Biochemist: The target is an acyl carrier protein from Streptomyces: MDADDALEYIRTTLADLLAEVLHMDAGQLDHHLRLDHYGMDSLMAAQVLVTVHQRYGIDIPPMELLCSNGTIDDLARILYVRLGLAGQSSSAAPAGVPAQASEEKEPETASARPVA

The starting nanobody, numbered sequentially, is: QVQLVESGGGLVQAGGSLRLSCAASGRTFSINAMGWFRQAPGKEREIVGAIRWDDGKTYYADSVRGRVTISRDYAQNTVYLQMNSLKPEDTAVYYCAASRVIDFELYYYPPVYSYWGQGTQVTVSS

Backbone model:
């Protein structure tokens, strides 16, 4: 599985999440149209980003989702980059990966698994 | 945060078996998956397999499928890699890794793992 497959997988997964929040079918969502076009507001954005944090361990400010292009493709690319996948196919030996992963901002208490 | 300590590595003859262990300590409640990776000299680090913590779902790389089993021990916060029918090409440093990611399809990718052990050497001789 290569990096392009991961990005497409992430886009599909996010479309499903957003469709649930927006009460739509995932097939109804244009990945390049702004989400506020579908009525997404700051409360809905916050709900989405809590789920993103729970699923991927990534914190995205809600205003970043709403104020940029605010599309599914944008969110997917943000996750793809923050998960470190953008450089995967050209990465050197993994020696550099463990150091950066272990030192990211993870307050010991705040990383609790809310679902569990 | 989370500390991972591998053990069980060593020298084994081809056709033999070896069981690696990885003990997790610290804020282990944030861990949703554990993976085993290996790196032979001059090669890229590659996944051996992974296990999702909550449901025990496993993934195995094709190069080891049928010869390895990953299991976990909730009471000990420990994951195991049982390797059977070992071959000289299995010689590598084996790393335990842990991820906060729940998404099973991403466990193939090393950057998804936030915590890594120091590694344990496995050497398979004929």
């Amino acid at each position: 599985m290569d990096a392009d497959d991961a990005l497409e997988y992430i886009r599909t997964t996010l479309a499903d999440l957003l469709a649930e929040v927006l009460h739509m079918d995932a097939g109804q969502l244009d990945h390049h149209l702004r989400l506020d076009h579908y009525g997404m507001d700051s409360l809905m954005a916050a709900q989405v980003l809590v789920t993103v944090h729970q699923r991927y361990g990534i914190d995205i400010p809600p205003m970043e989702l709403l104020c940029s292009n605010g599309t599914i493709d944008d969110l997917a690319r943000i996750l793809y980059v923050r998960l470190g996948l953008a450089g995967q196919s050209s990465s050197a030996a993994p020696a550099g990966v463990p150091a950066q992963a272990s030192e990211e901002k993870e307050p010991e208490t705040a990383s609790a698994r809310p679902v569990a | 945060q989370v500390q991972l300590v591998e053990s069980g590595g060593g020298l084994v003859q081809a056709g033999g078996s070896l069981r690696l262990s990885c003990a997790a300590s610290g804020r282990t409640f944030s861990i949703n998956a554990m993976g085993w990776f290996r790196q032979a000299p001059g090669k890229e680090r590659e996944i051996v397999g992974a296990i999702r913590w909550d449901d025990g779902k496993t993934y195995y790389a094709d190069s080891v499928r049928g010869r390895v089993t990953i299991s976990r021990d909730y009471a000990q916060n420990t994951v195991y890699l049982q390797m059977n029918s070992l071959k000289p090409e299995d010689t590598a440093v084996y790393y335990c890794a842990a991820s906060r990611v729940i998404d099973f399809e991403l466990y193939y990718y090393p950057p998804v793992y936030s915590y890594w052990g120091q590694g344990t050497q496995v050497t398979v001789s004929s």

Structural biologist: Every structure and outcome here is computed rather than measured.

Biochemist: How does a variant with isoleucine in place of Asp103 and asparagine in place of Tyr115 bind, compared with the start?

Structural biologist: It is predicted to bind far more weakly, with no reliable pose, so the start remains the running best. Asp103, in the nanobody's CDR3 loop, hydrogen-bonds to target Tyr9 and Tyr56 and forms a salt bridge with Arg55. Isoleucine can do neither, which probably matters more than changing Tyr115, outside the interface.

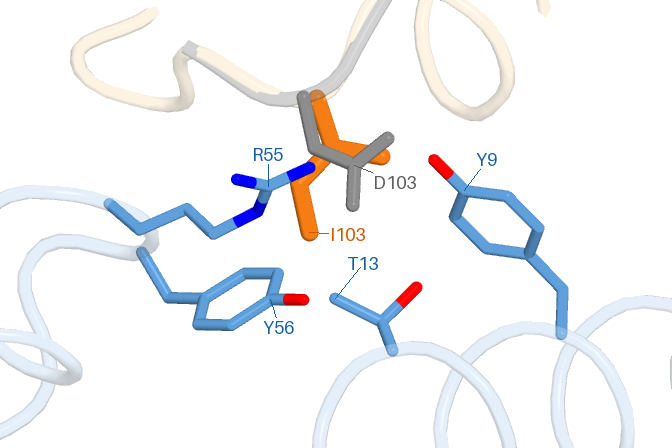
Isoleucine (orange) in place of Asp103 (gray), overlaid on the earlier pose, with target Tyr9, Thr13, Arg55 and Tyr56 (blue). Each close-up shows one of several predicted models, with close polar atoms joined by dashes; some don't hold up in repeat predictions, and the text doesn't count them.

Biochemist: With tyrosine in place of Trp53 and phenylalanine in place of Tyr109, how does binding compare?

Structural biologist: Predicted binding is comparable, and neither is kept. Position 53, in CDR2, makes no steady contact. Phe109 preserves the ring's contacts with target Met1, Ala6 and Leu85 but loses the hydrogen bond to Asp2's backbone. The pose shifts, and binder Arg45 gains one to target Pro94's backbone, possibly compensating.

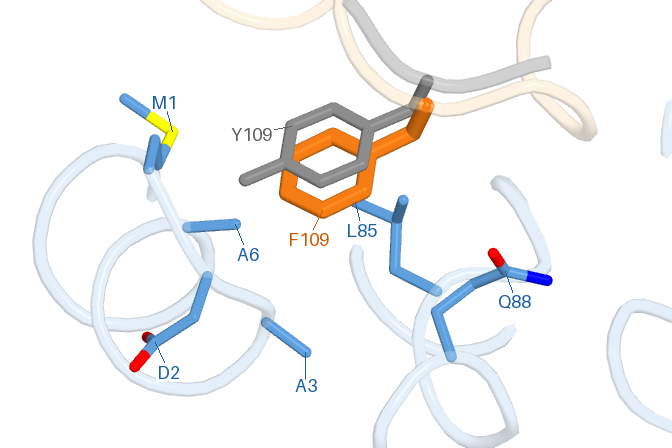
Phenylalanine in place of Tyr109, with target Met1, Asp2, Ala6 and Leu85.

Biochemist: Briefly, what about leucine in place of both Tyr109 and Val112, with phenylalanine in place of Tyr115?

Structural biologist: They severely impair predicted binding and are dropped. Leucine lacks Tyr109's broad ring and hydroxyl, and it reshapes position 112, where valine grazes target Leu83 and Leu85. Without a dependable pose, I can't apportion blame.

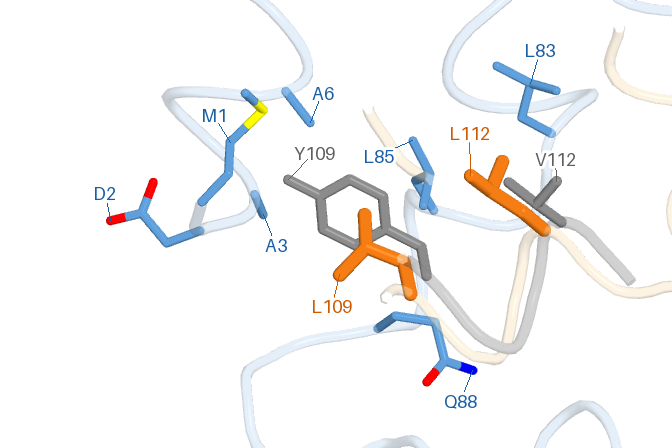
Leucine in place of Tyr109 and Val112, with target Ala6, Leu83 and Leu85.

Biochemist: Do asparagine in place of Arg27 and phenylalanine in place of Asp103 compromise binding?

Structural biologist: Yes, heavily in the prediction, which finds no settled complex, so both are discarded. Arg27, in CDR1, has no steady contact here. The likelier cause is replacing Asp103's carboxylate with a ring that cannot pair with target Arg55.

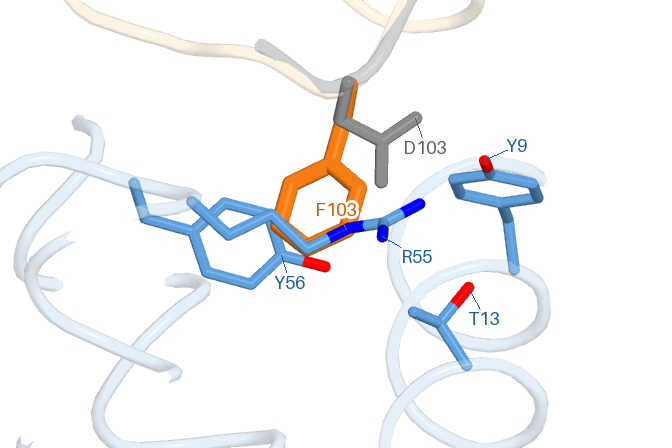
Phenylalanine in place of Asp103, overlaid on the earlier pose, with target Tyr9, Arg55 and Tyr56.

Biochemist: Could phenylalanine in place of Tyr109 and leucine in place of Val112 give a tighter hold?

Structural biologist: No, the predicted hold is far looser, the pose uncertain, and the start stands. Phe109 is tolerated alongside Tyr53, so suspicion falls on Leu112, whose branching may fit poorly beside target Leu83 and Leu85.

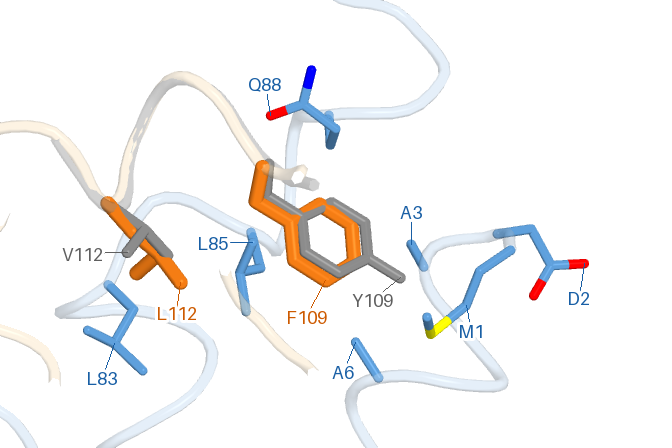
Phenylalanine in place of Tyr109 and leucine in place of Val112, overlaid on the earlier pose, with target Ala6, Leu83 and Leu85.

Biochemist: Describe binding with alanine in place of Ile102, proline in place of Phe104 and arginine in place of Tyr108.

Structural biologist: It is predicted to be tighter, making this the running best. Ala102 retains the backbone-to-backbone hydrogen bond with target Arg55, which needs no large side chain. Pro104 and Arg108 make no steady contact, and Asp103 loses target Tyr56 as the pose shifts. Proline may stiffen the loop, but the contacts don't explain the gain.

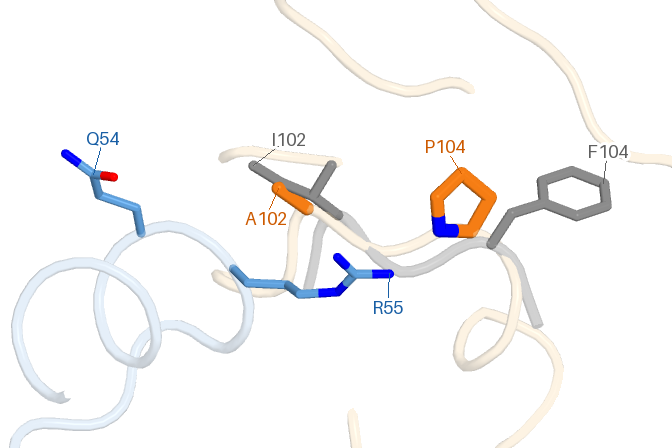
Alanine in place of Ile102 and proline in place of Phe104, with target Gln54 and Arg55.

Biochemist: With proline in place of Val101 and arginine in place of both Leu106 and Tyr113, how does the binder compare?

Structural biologist: It is predicted to bind much worse, without a clear pose, and none is retained. Val101 rests against target Tyr56, and Leu106 against Tyr9 and Tyr56, while Tyr113 has no steady partner. Arginine may bring charge into a hydrophobic contact, or proline may distort the backbone.

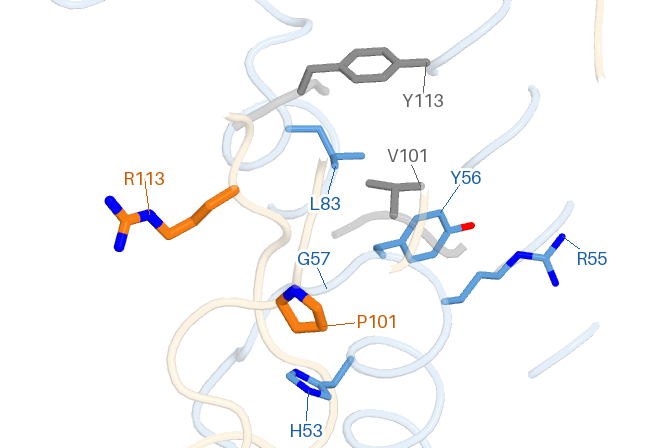
Arginine in place of Tyr113 and proline in place of Val101, overlaid on the earlier pose, with target Tyr56, Gly57 and Leu83.

Biochemist: Briefly, tryptophan in place of Asp103?

Structural biologist: It sharply impairs predicted binding, leaving no trustworthy pose, so aspartate stays. This lone replacement shows that position 103 matters in itself. The bulky indole presumably cannot substitute for the hydrogen bond to target Tyr9 and the salt bridge to Arg55.

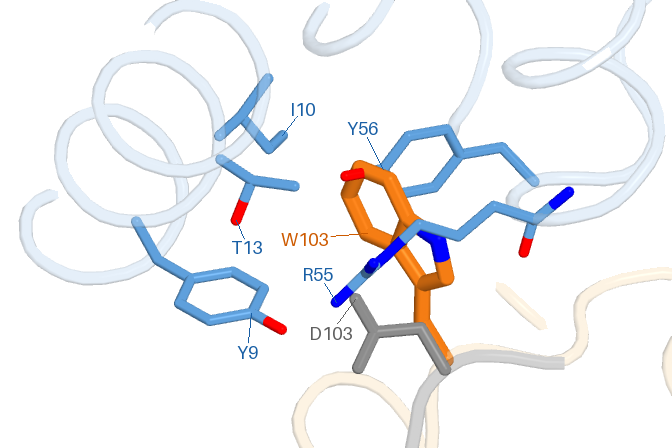
Tryptophan in place of Asp103, overlaid on the earlier pose, with target Tyr9, Arg55 and Tyr56.

Biochemist: Do methionine in place of Arg100, tyrosine in place of Val101 and leucine in place of Glu105 compromise binding?

Structural biologist: Yes, greatly, by prediction, and all are dropped. Arg100 brushes target Tyr56 and Gly57, Val101 meets Tyr56, and Glu105 lies against Tyr9. Tyrosine could crowd valine's site, but no credible pose emerges to check that.

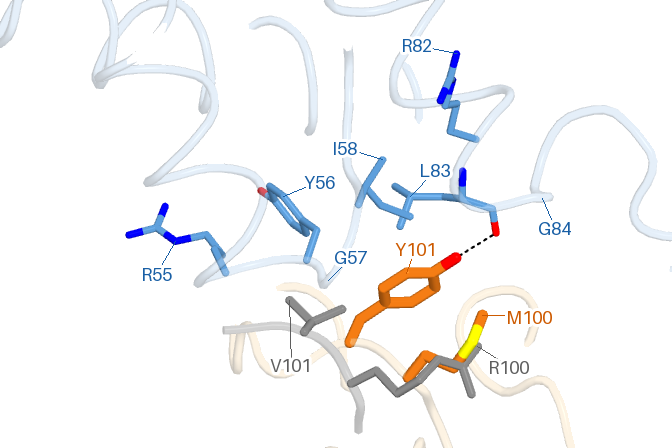
Tyrosine in place of Val101 and methionine in place of Arg100, with target Arg55, Tyr56 and Gly57.

Biochemist: Could leucine in place of Glu105, alone, tighten the hold?

Structural biologist: No, the modelled hold is looser, so it isn't kept. Leucine still touches target Tyr9, but the pose shifts and Asp103 leaves Tyr9 to hydrogen-bond with Thr13. Leu106's new contact with target Ile10 apparently doesn't compensate.

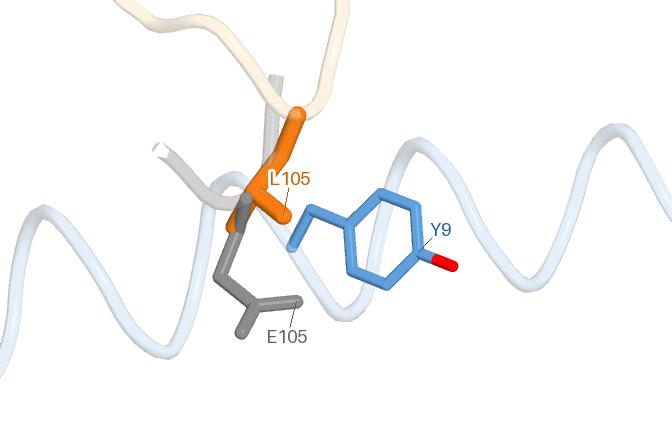
Leucine in place of Glu105, with target Tyr9.

Biochemist: How does the variant with glycine in place of Glu105 bind?

Structural biologist: More tightly, the prediction says, and it becomes the running best. Glycine only skims target Tyr9, and Tyr109 loses its bond to target Asp2, but Asp103 regains its hydrogen bond to Tyr56. Removing the side chain may let the loop seat better than glutamate or leucine allows.

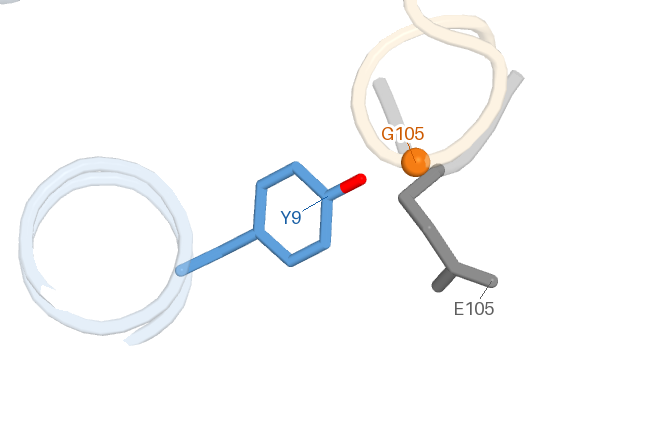
Glycine in place of Glu105, with the old binder overlaid on the new pose, beside target Tyr9.

Biochemist: And how does it compare with alanine in place of Ser114?

Structural biologist: Computed binding is comparable, so serine stays. The pose moves, but neither residue steadily touches the target from this end of CDR3.

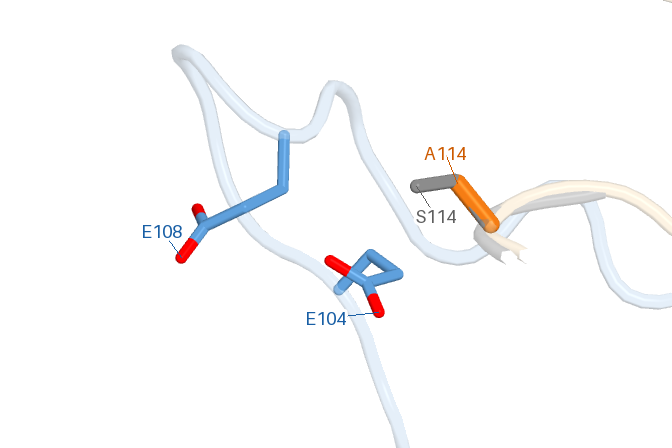
Alanine in place of Ser114, with the old binder overlaid on the new pose, and target Glu104 and Glu108.

Biochemist: Briefly, tyrosine in place of both Arg27 and Val101, with valine in place of Asp103?

Structural biologist: Predicted binding collapses, along with any definite pose, and none is adopted. Arg27 now has a salt bridge to Glu108 in the target's tail, which tyrosine cannot form. Valine forfeits Asp103's hydrogen bonds to the target tyrosines, and Tyr101 may crowd Tyr56. Any could contribute.

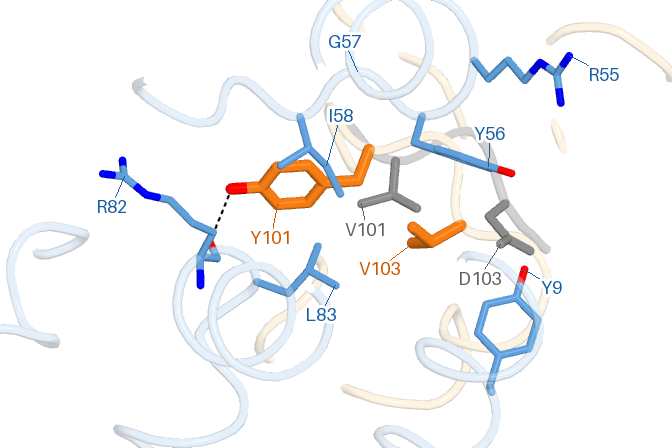
Tyrosine in place of Val101 and valine in place of Asp103, with target Tyr9, Arg55 and Tyr56.

Biochemist: Do phenylalanine in place of Ser30 and leucine in place of Ala102 compromise binding?

Structural biologist: No, they match the running best in the prediction, but aren't kept. Position 30 stays off the interface. Leu102 holds target Arg55 through the backbone, as alanine and isoleucine do, suggesting that side-chain size matters little there.

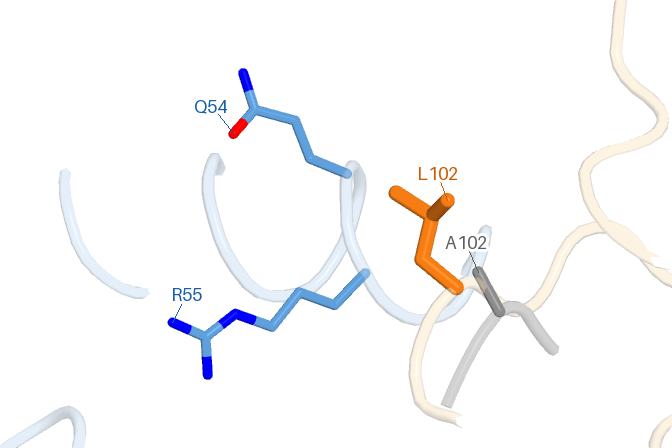
Leucine in place of Ala102, with target Gln54 and Arg55.

Biochemist: Could glutamate in place of Phe29, asparagine in place of Asp103 and aspartate in place of Tyr109 tighten the hold?

Structural biologist: No, the expected hold is much looser, with no convincing pose, so they are discarded. Glu29 could repel target Glu108, which Phe29 touches. Asn103 loses the charge, and Asp109 puts a carboxylate where a ring covers target Ala6 and Leu85. Their effects can't be separated.

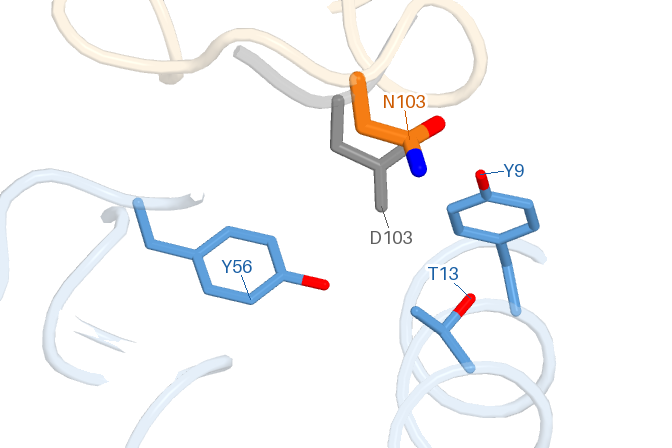
Asparagine in place of Asp103, overlaid on the earlier pose, with target Tyr9, Thr13 and Tyr56.

Biochemist: Describe binding with phenylalanine in place of Leu106 and isoleucine in place of Tyr109.

Structural biologist: It is predicted to be far weaker, the pose unresolved, and neither is kept. Both are hydrophobic, so shape may be the issue: phenylalanine could overfill Leu106's place against target Tyr9 and Tyr56, while isoleucine could cover Ala6 and Leu85 poorly.

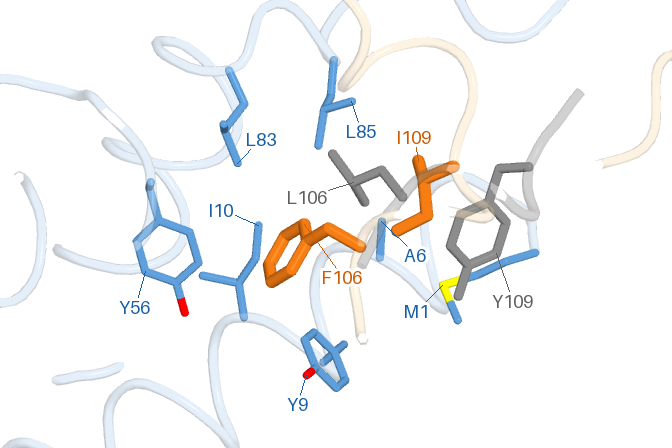
Phenylalanine in place of Leu106 and isoleucine in place of Tyr109, with target Ala6, Tyr9, Tyr56 and Leu85.

Biochemist: With tyrosine in place of Phe29 and glutamate in place of Asp103, how does the binder compare?

Structural biologist: It is predicted to bind comparably, leaving the running best unchanged. Glu103 keeps the hydrogen bond to target Tyr9 and trades the one to Tyr56 for a salt bridge with Arg55, suggesting either carboxylate can serve. Tyr29 leaves target Glu108 and just brushes Ala110.

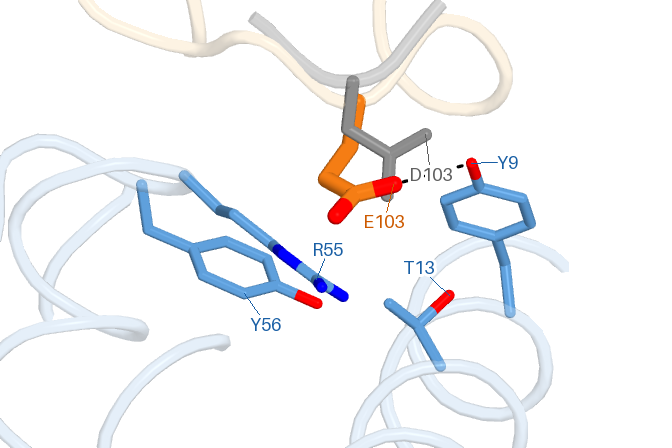
Glutamate in place of Asp103, with target Tyr9, Arg55 and Tyr56.

Biochemist: Briefly, tryptophan in place of Tyr107 and isoleucine in place of Val112?

Structural biologist: They improve predicted binding, and both are kept. Valine contacts target Leu85, whereas isoleucine also reaches Leu83, adding hydrophobic surface while preserving valine's beta branch. Position 107 has no steady contact either way. Ile112 is the plausible contributor, though it isn't isolated.

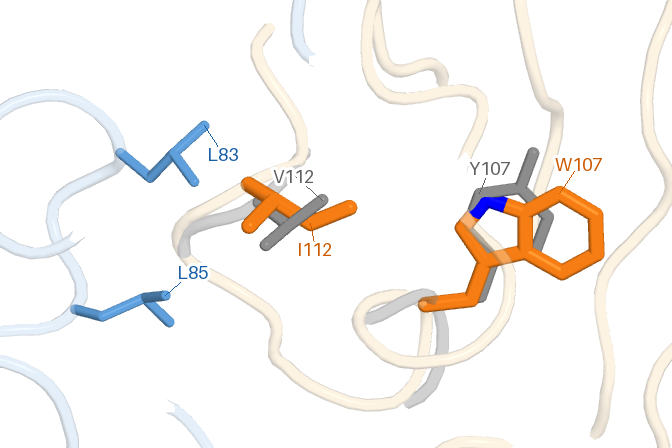
Isoleucine in place of Val112 and tryptophan in place of Tyr107, with target Leu83 and Leu85.

Biochemist: Which design is best overall?

Structural biologist: That last variant, with Ala102, Pro104, Gly105, Trp107, Arg108 and Ile112. It is predicted to bind far better than the start, with a confidently modelled interface.

Its sequence is: QVQLVESGGGLVQAGGSLRLSCAASGRTFSINAMGWFRQAPGKEREIVGAIRWDDGKTYYADSVRGRVTISRDYAQNTVYLQMNSLKPEDTAVYYCAASRVADPGLWRYPPIYSYWGQGTQVTVSS

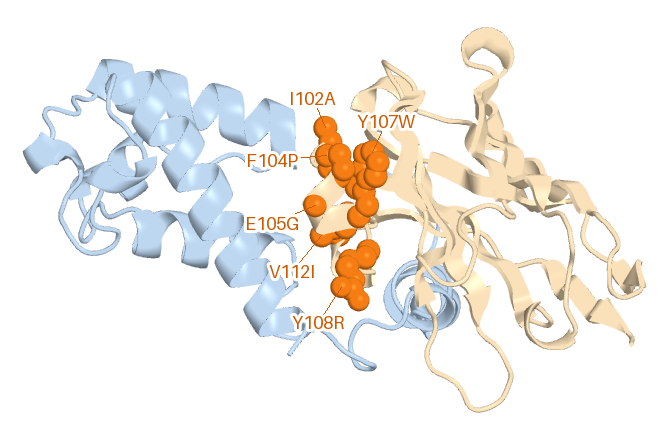
The final complex, with the target pale blue, the binder pale orange and side chains that differ from the start as orange spheres.

Biochemist: What does this target want from a binder?

Structural biologist: The predictions favor an interface carried by CDR3. At its center are a carboxylate at 103, hydrogen-bonding to the target's helical Tyr9 and Tyr56, and the backbone of 102, pairing with Arg55. Compact hydrophobic side chains flank them: Val101 against target Tyr56, and Leu106 against Tyr9, Ile10 and Tyr56. Glycine is favored at 105.

They also favor an aromatic ring at 109 over target Ala6 and Leu85, where tyrosine can bond to Asp2's backbone. Pro111 lies against target Gly84, Leu85 and Gln88, and Ile112 against Leu83 and Leu85.

Avoid uncharged residues at 103 and leucine at 105. Larger or charged residues at 101 and 106, non-aromatic ones at 109 and leucine at 112 also look unfavorable, though that evidence comes only from combined replacements.